# A nanobody interface with a DUF2199 domain-containing protein

The target is a DUF2199 domain-containing protein.

Target sequence: MRRCHCCGDELDDKNLRWEYEFPDELVDDQDEITYRSRSVILSASGSFLRCIAPIRLDNGSIARFSIWVAILDDVKRVMAAGRAGGDAWASLKFTGVLANRLRPWPAIYRPVVSVAVSEPDLVPLLVGSRDPHMLDVLTHVWPHADVVRQREQHG

Starting nanobody, numbered sequentially along the chain: EVQLLESGGGEVQPGGSLRLSCAASGFTVSTSVMSWYRQAPGKQREWVSVIGLGGLTTYAESVKGRFTISRDNAKNTLYLQMSSLRAEDTAVYYCVREAYPRDSIFGTPKLYWGQGTLVTVKP

Predicted starting complex, target first:
Amino acid sequence: MRRCHCCGDELDDKNLRWEYEFPDELVDDQDEITYRSRSVILSASGSFLRCIAPIRLDNGSIARFSIWVAILDDVKRVMAAGRAGGDAWASLKFTGVLANRLRPWPAIYRPVVSVAVSEPDLVPLLVGSRDPHMLDVLTHVWPHADVVRQREQHG
Amino acid sequence: EVQLLESGGGEVQPGGSLRLSCAASGFTVSTSVMSWYRQAPGKQREWVSVIGLGGLTTYAESVKGRFTISRDNAKNTLYLQMSSLRAEDTAVYYCVREAYPRDSIFGTPKLYWGQGTLVTVKP
């Protein structure tokens, strides 16, 4: 079993995966939801797409945050791309707001993020942010121990 | 069919420079998460650098400031510019496409590996 060279903790793919069930603003307001799937939430307060943020750790592992992005621009276009699939999906790019507070970086609140898809069978990824702290999250290498311990505390 | 072909490896003196290339086919480099990994003799494979869909780059601490990942969209080619090479950089270097399939739970990546190119930094 592989261990982290920086802290000795066991490396397990489960400890590298984070899934947020709802946008934070909807956790206590699920009555607002008019449509829900694994990848899409539509509500009175907004339209959300599940995206992945891959985050690099100092032990070489990839932490994957499955999170909700509130769509700022072109909600109809984004939803139509999702329904159409294929090349429309593969070429999708949009700007949104990260609707989950990431537990290892709790001070980052609702940063504006850029999202892109690249191929018909791939998920949308966070690819950038106008928020300099969120951009740092996406581009820096983070201590494995700090990130993994937050996952273990929340379940 | 996804194919990745690395080249540019060889022998170099400490402090020297090399540029590795990865010619890709079966997918588009400019719209893919692309990375480099390396494996030194007797060691486990380790991540070196990544360039994301938006062009943002991240580097392992051991190579930061010395290595630069880039791509040429017209040639569908990924590069790793290595400078200030050290003996500990001796390894087989692998070009990797990182795909995040829509059907995977929690965005588990599927990695497509090249065959590797050897870089030897002479003592």

All structures and binding outcomes here are computed predictions, not measurements.

## CDR3 and the target loop around D121

The first mutant carries R97S. In the starting nanobody, which serves as the reference, R97 of CDR3 forms a salt bridge with target E119. The prediction for R97S is that binding is sharply down. The mutant has no reliable placement on the target, so its contacts cannot be read. Serine is short and uncharged, and losing the charge pair is the likely cause.

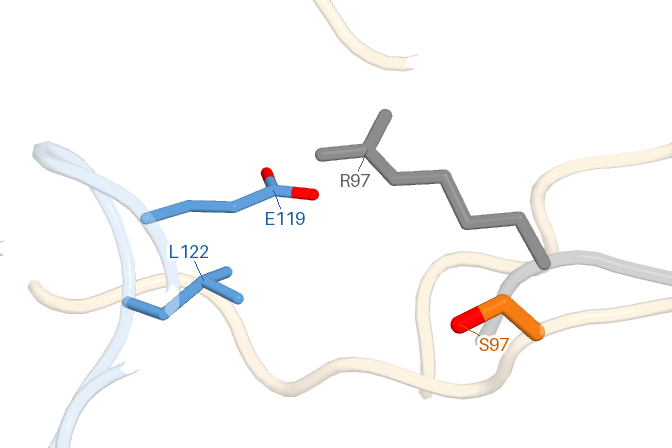
R97S is shown with the old side chain in gray, the new one in orange, and target E119 and L122 in blue. Each close-up shows one of several predicted models, with close polar atoms joined by dashes; the text follows the consensus of the predictions, so the two can differ.

R102Y changes a CDR3 arginine that rests against target D121 and shares a backbone-to-backbone hydrogen bond with it. Predicted engagement of the target wanes greatly, and no trustworthy bound arrangement emerges. Tyrosine has the same backbone groups to offer, so the loss probably traces to the side chain: a rigid, neutral ring may substitute poorly for a flexible cation beside an aspartate.

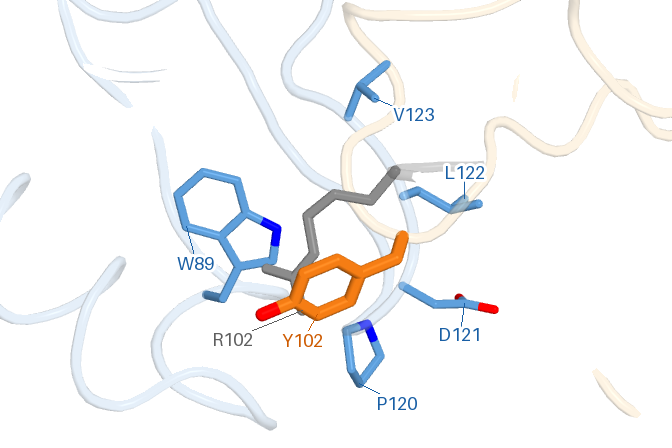
R102Y is overlaid on the reference pose, with target W89 and P120 through V123.

R102H+G107A replaces the same arginine beside target D121, along with a CDR3 glycine that grazes target I52 and R64. The pair greatly reduces predicted affinity. H102 keeps the backbone hydrogen bond and lies against target L122 and V123, while A107 meets target I52 and V123. Added contacts evidently need not make a better interface. Removal of the arginine is a plausible cause, given R102Y, but the alanine may contribute.

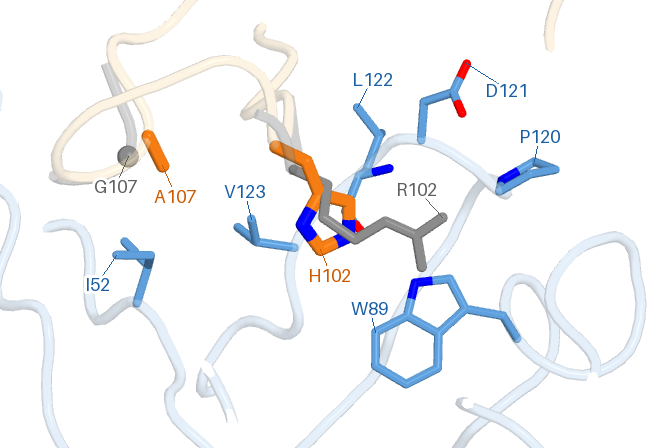
R102H+G107A is shown with target I52, W89 and P120 through V123.

## CDR2 and the middle of CDR3

T58N+R102A alters both CDR2 and CDR3. T58 in CDR2 touches target T139 and H140 and hydrogen-bonds to the T139 backbone, while R102 sits against target D121. Here the computed call is that binding is steeply down. The mutant cannot be positioned with confidence. Alanine removes most of the arginine side chain and asparagine changes the threonine's hydrogen-bonding geometry, so either could be responsible.

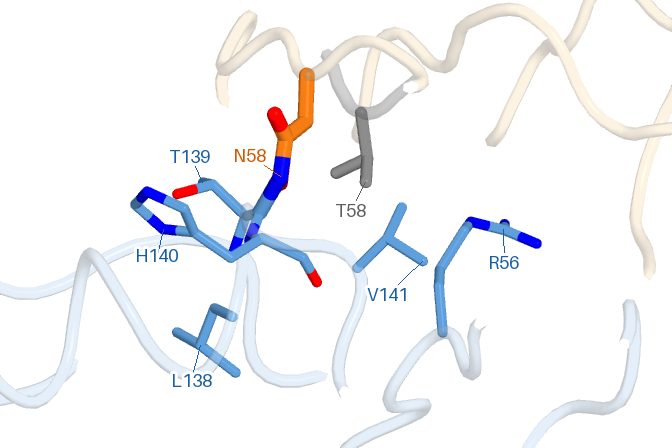
T58N is shown with target R56 and L138 through V141.

Y59G+P101N changes two lightly engaged residues: Y59 in CDR2 skims target V141, and P101 in CDR3 skims target D121, L122 and V123. Modelled engagement persists essentially unchanged, and the starting design remains the reference. Both new residues make the same glancing contacts, although binder A99 no longer rests on target L122. Neither original side chain appears essential.

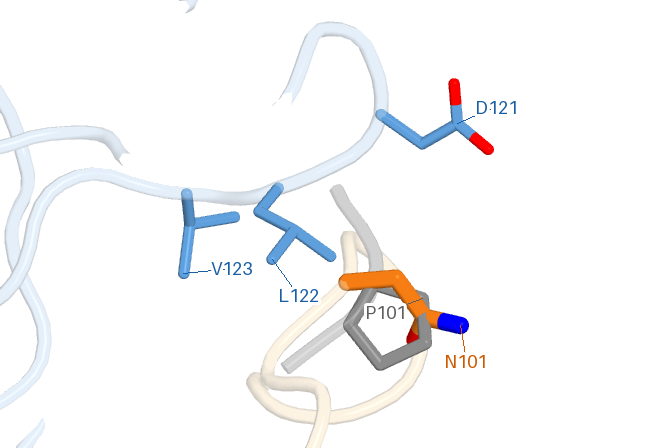
P101N is shown beside target D121, L122 and V123.

P101Y exchanges that proline alone, again at the fringe of target D121, L122 and V123. The mutation enhances predicted affinity, and this mutant becomes the reference. Y101 settles against target D121 and L122, while binder F106 loses contact with target E19. The broad aromatic ring probably covers surface that the smaller proline and asparagine only brush.

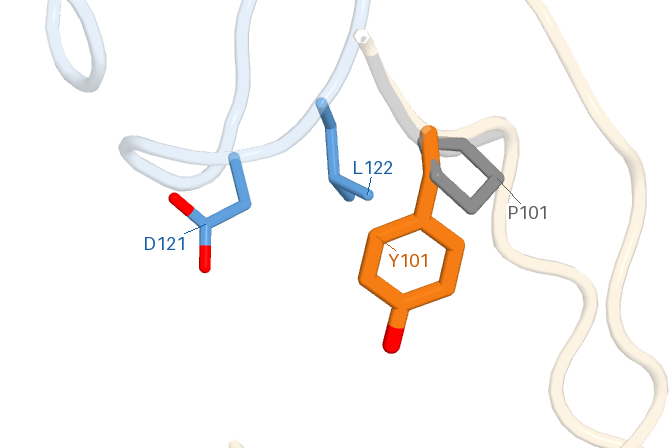
P101Y is shown beside target D121 and L122.

Y100M+S104Q is made with Y101 in place. In CDR3, Y100 lies against target P54 and L125 and pairs its backbone with that of target V123, whereas S104 has no lasting target contact. The forecast is that binding is far down, and no dependable complex is obtained. Methionine may fail to reproduce the ring's fit on this hydrophobic patch, though the two mutations are not separated.

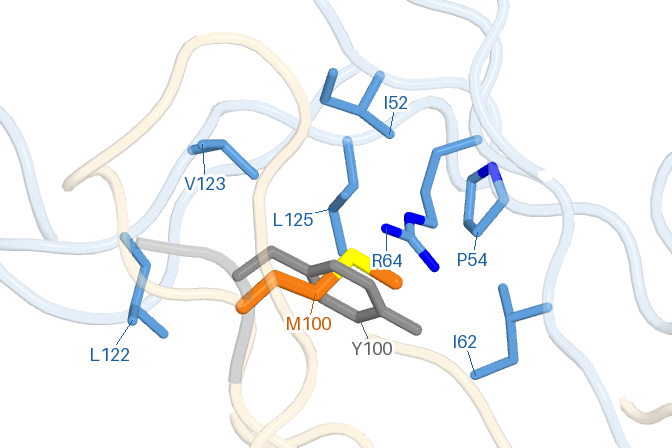
Y100M is shown among target residues including P54, R64, V123 and L125.

T58N+R102A now returns in the Y101 background. Here T58 touches target R56, T139 and H140 and keeps its bond to the T139 backbone. R102 leans on target W89 and V123 and hydrogen-bonds to the backbones of target P120 and D121. Predicted engagement again falls away sharply, leaving the bound position uncertain. The gain from Y101 apparently cannot offset changing these two well-connected residues together.

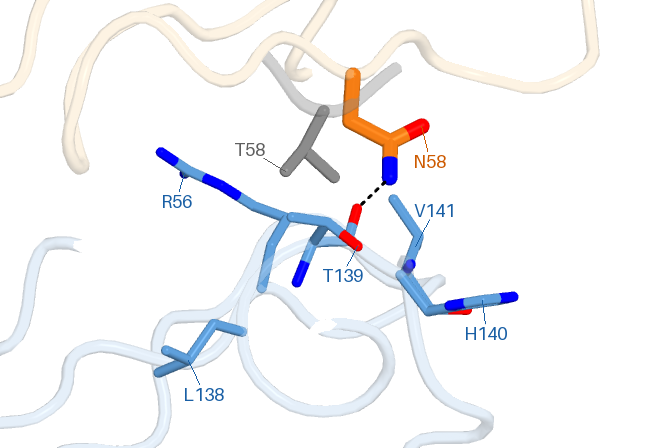
T58N is shown in the Y101 background with target R56 and L138 through V141.

## The base of CDR3 and the edge of CDR2

R97H revisits the binder's salt bridge to target E119. The mutation reduces predicted affinity. H97 still reaches E119, but through a hydrogen bond. Histidine is mostly uncharged at neutral pH, so this result and R97S together suggest that a polar contact only partly replaces a full positive charge.

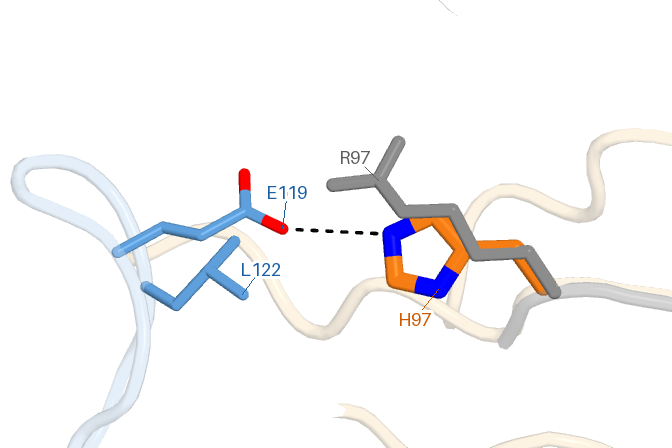
R97H is shown with target E119 and L122.

Y59M changes the CDR2 tyrosine that lightly brushes target V141. The call is that predicted binding is flat, and the reference is kept. M59 is just as loosely associated with V141. As with the earlier glycine, the position seems too peripheral for its side chain to matter much.

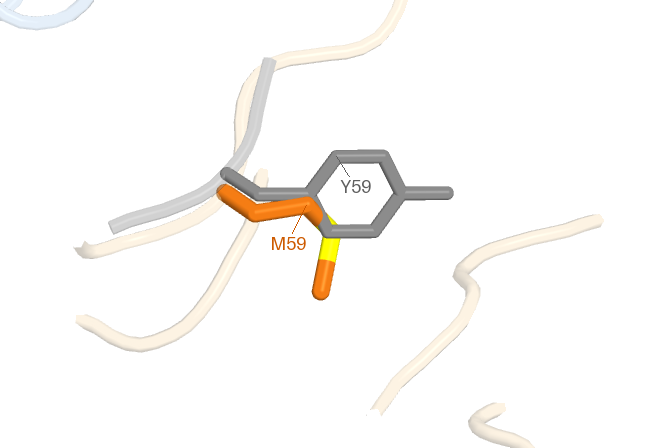
Y59M is shown with no target residue close enough to be drawn.

## The latter part of CDR3

S104H+P109L replaces a serine with no steady partner and a proline that only grazes target R64. The pair enhances predicted affinity, and both mutations join the reference. H104 brushes target R38 and L109 brushes target I62 and R64, contacts too faint to explain the gain. However, binder I105 now lies against target E19, R38 and R50. The loop may have shifted favorably, though neither mutation can be credited alone.

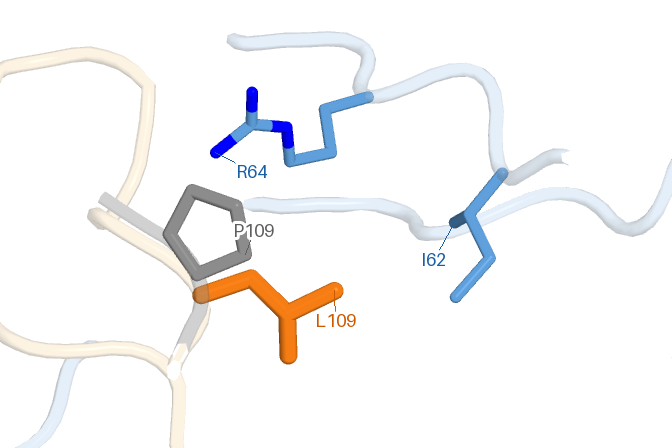
P109L is shown with target I62 and R64.

F106K replaces a CDR3 ring that rests on target R17, W18, E19 and S66. Modelled engagement weakens greatly. K106 forms a salt bridge with target D9 and binder L109 closes on target R64, but the ring's contacts vanish, as do those just gained by binder I105. The new charge pair seems a poor exchange for this much packing.

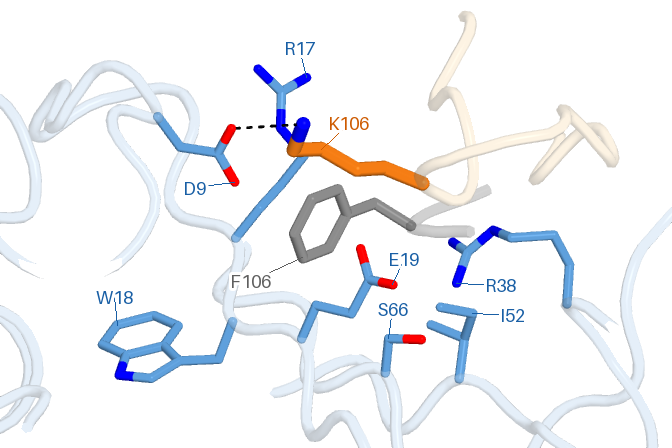
F106K is shown among target residues including D9, R17, W18, E19 and S66.

F106W starts from the same phenylalanine, seated on target R17, W18, E19 and S66. The prediction is that binding is up, and the mutant becomes the reference. W106 contacts target R38, S39, R50, I52, V123 and P124. It hydrogen-bonds to the backbone of target R50, and its own backbone bonds to target R17. Elsewhere, binder I105 trades its previous partners for target R17, the binder D103 backbone bonds to target R38, and binder T58 touches target R56. The indole probably suits this site because it combines a larger aromatic surface with a hydrogen-bond donor.

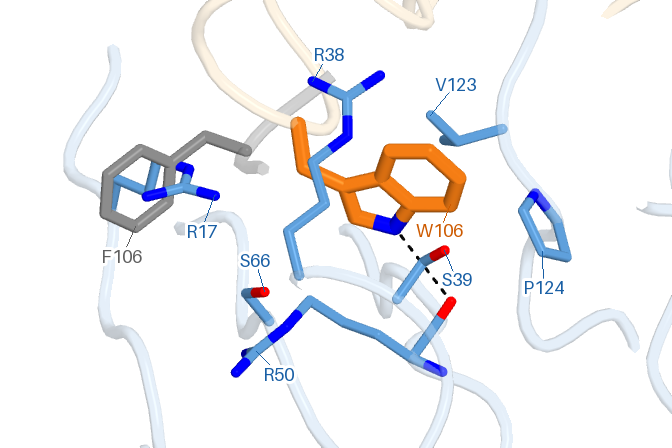
F106W is shown with target R17, R38, S39, R50, S66, V123 and P124.

## CDR3 opposite target R56 and R64

Y100D changes the tyrosine that now contacts target P54, R64 and L125 and pairs with the backbone of target V123. The mutation lowers expected affinity. D100 retains the backbone bond and forms a salt bridge with target R64, but gives up the ring's packing. Neighboring contacts also rearrange, with binder R102 leaving target V123 and binder D103 losing its bond to target R38. As at position 106, a charge pair appears not to repay the loss of an aromatic surface.

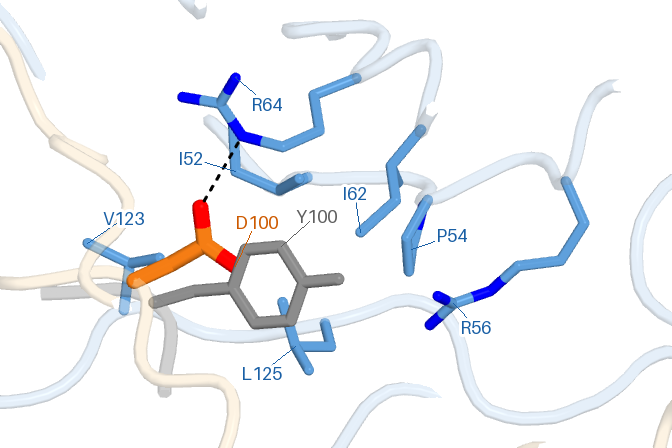
Y100D is shown among target residues including P54, R64, V123 and L125.

E98Q alters the CDR3 glutamate that forms a salt bridge with target R56. The computed call is that binding is down. Q98 holds R56 by a hydrogen bond, while binder V50 and T58 lose contact with that arginine and binder D103 loses its bond to target R38. Binder A99 gains contact with target L122. Because glutamine is nearly the size of glutamate, the missing charge is the likely cause.

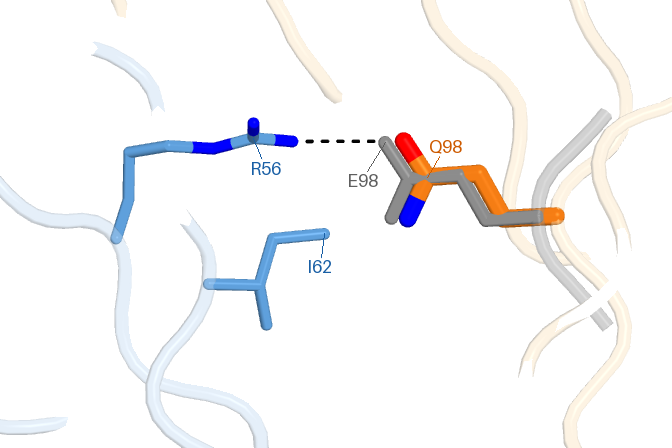
E98Q is shown with target R56 and I62.

## The interface as a whole

The best design of the series carries P101Y+S104H+F106W+P109L. It is predicted to bind far better than the starting nanobody, and its interface is modelled with confidence.

Final sequence: EVQLLESGGGEVQPGGSLRLSCAASGFTVSTSVMSWYRQAPGKQREWVSVIGLGGLTTYAESVKGRFTISRDNAKNTLYLQMSSLRAEDTAVYYCVREAYYRDHIWGTLKLYWGQGTLVTVKP

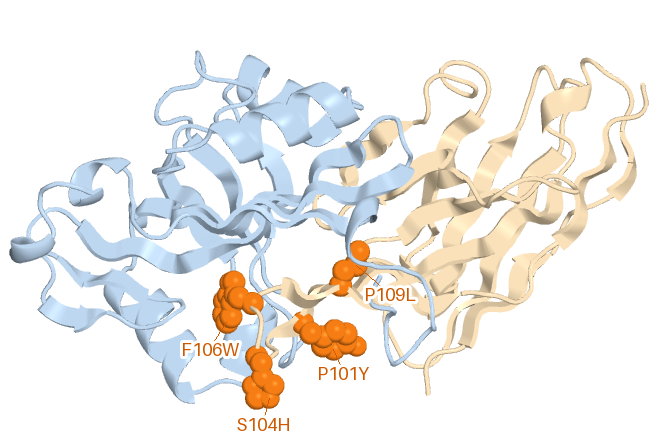
The final complex is shown with the target in pale blue, the binder in pale orange, and side chains that differ from the start as orange spheres.

The predictions favor a CDR3 that begins with two charges: R97 opposite target E119, and E98 opposite target R56. They then favor aromatic side chains, with Y100 on target P54 and L125, Y101 on target D121 and L122, and tryptophan at 106 among target R38, R50 and I52. Arginine is preferred at binder position 102, where every mutant that replaces it fares much worse. Binder H104 and L109 are supported only as a pair.

Outside CDR3, the modelled interface uses hydrophobic binder residues that go untested here: W47 and V50 on target R56, L53 on target L125 and V127, and L56 on target L135 and T139. Binder T58 bonds to the backbone of target T139 and is prudent to keep, although it is never changed alone, while position 59 appears tolerant. The predictions argue against neutralizing either salt bridge, and against trading the rings at binder positions 100 and 106 for charged side chains, even when those find a partner on the target.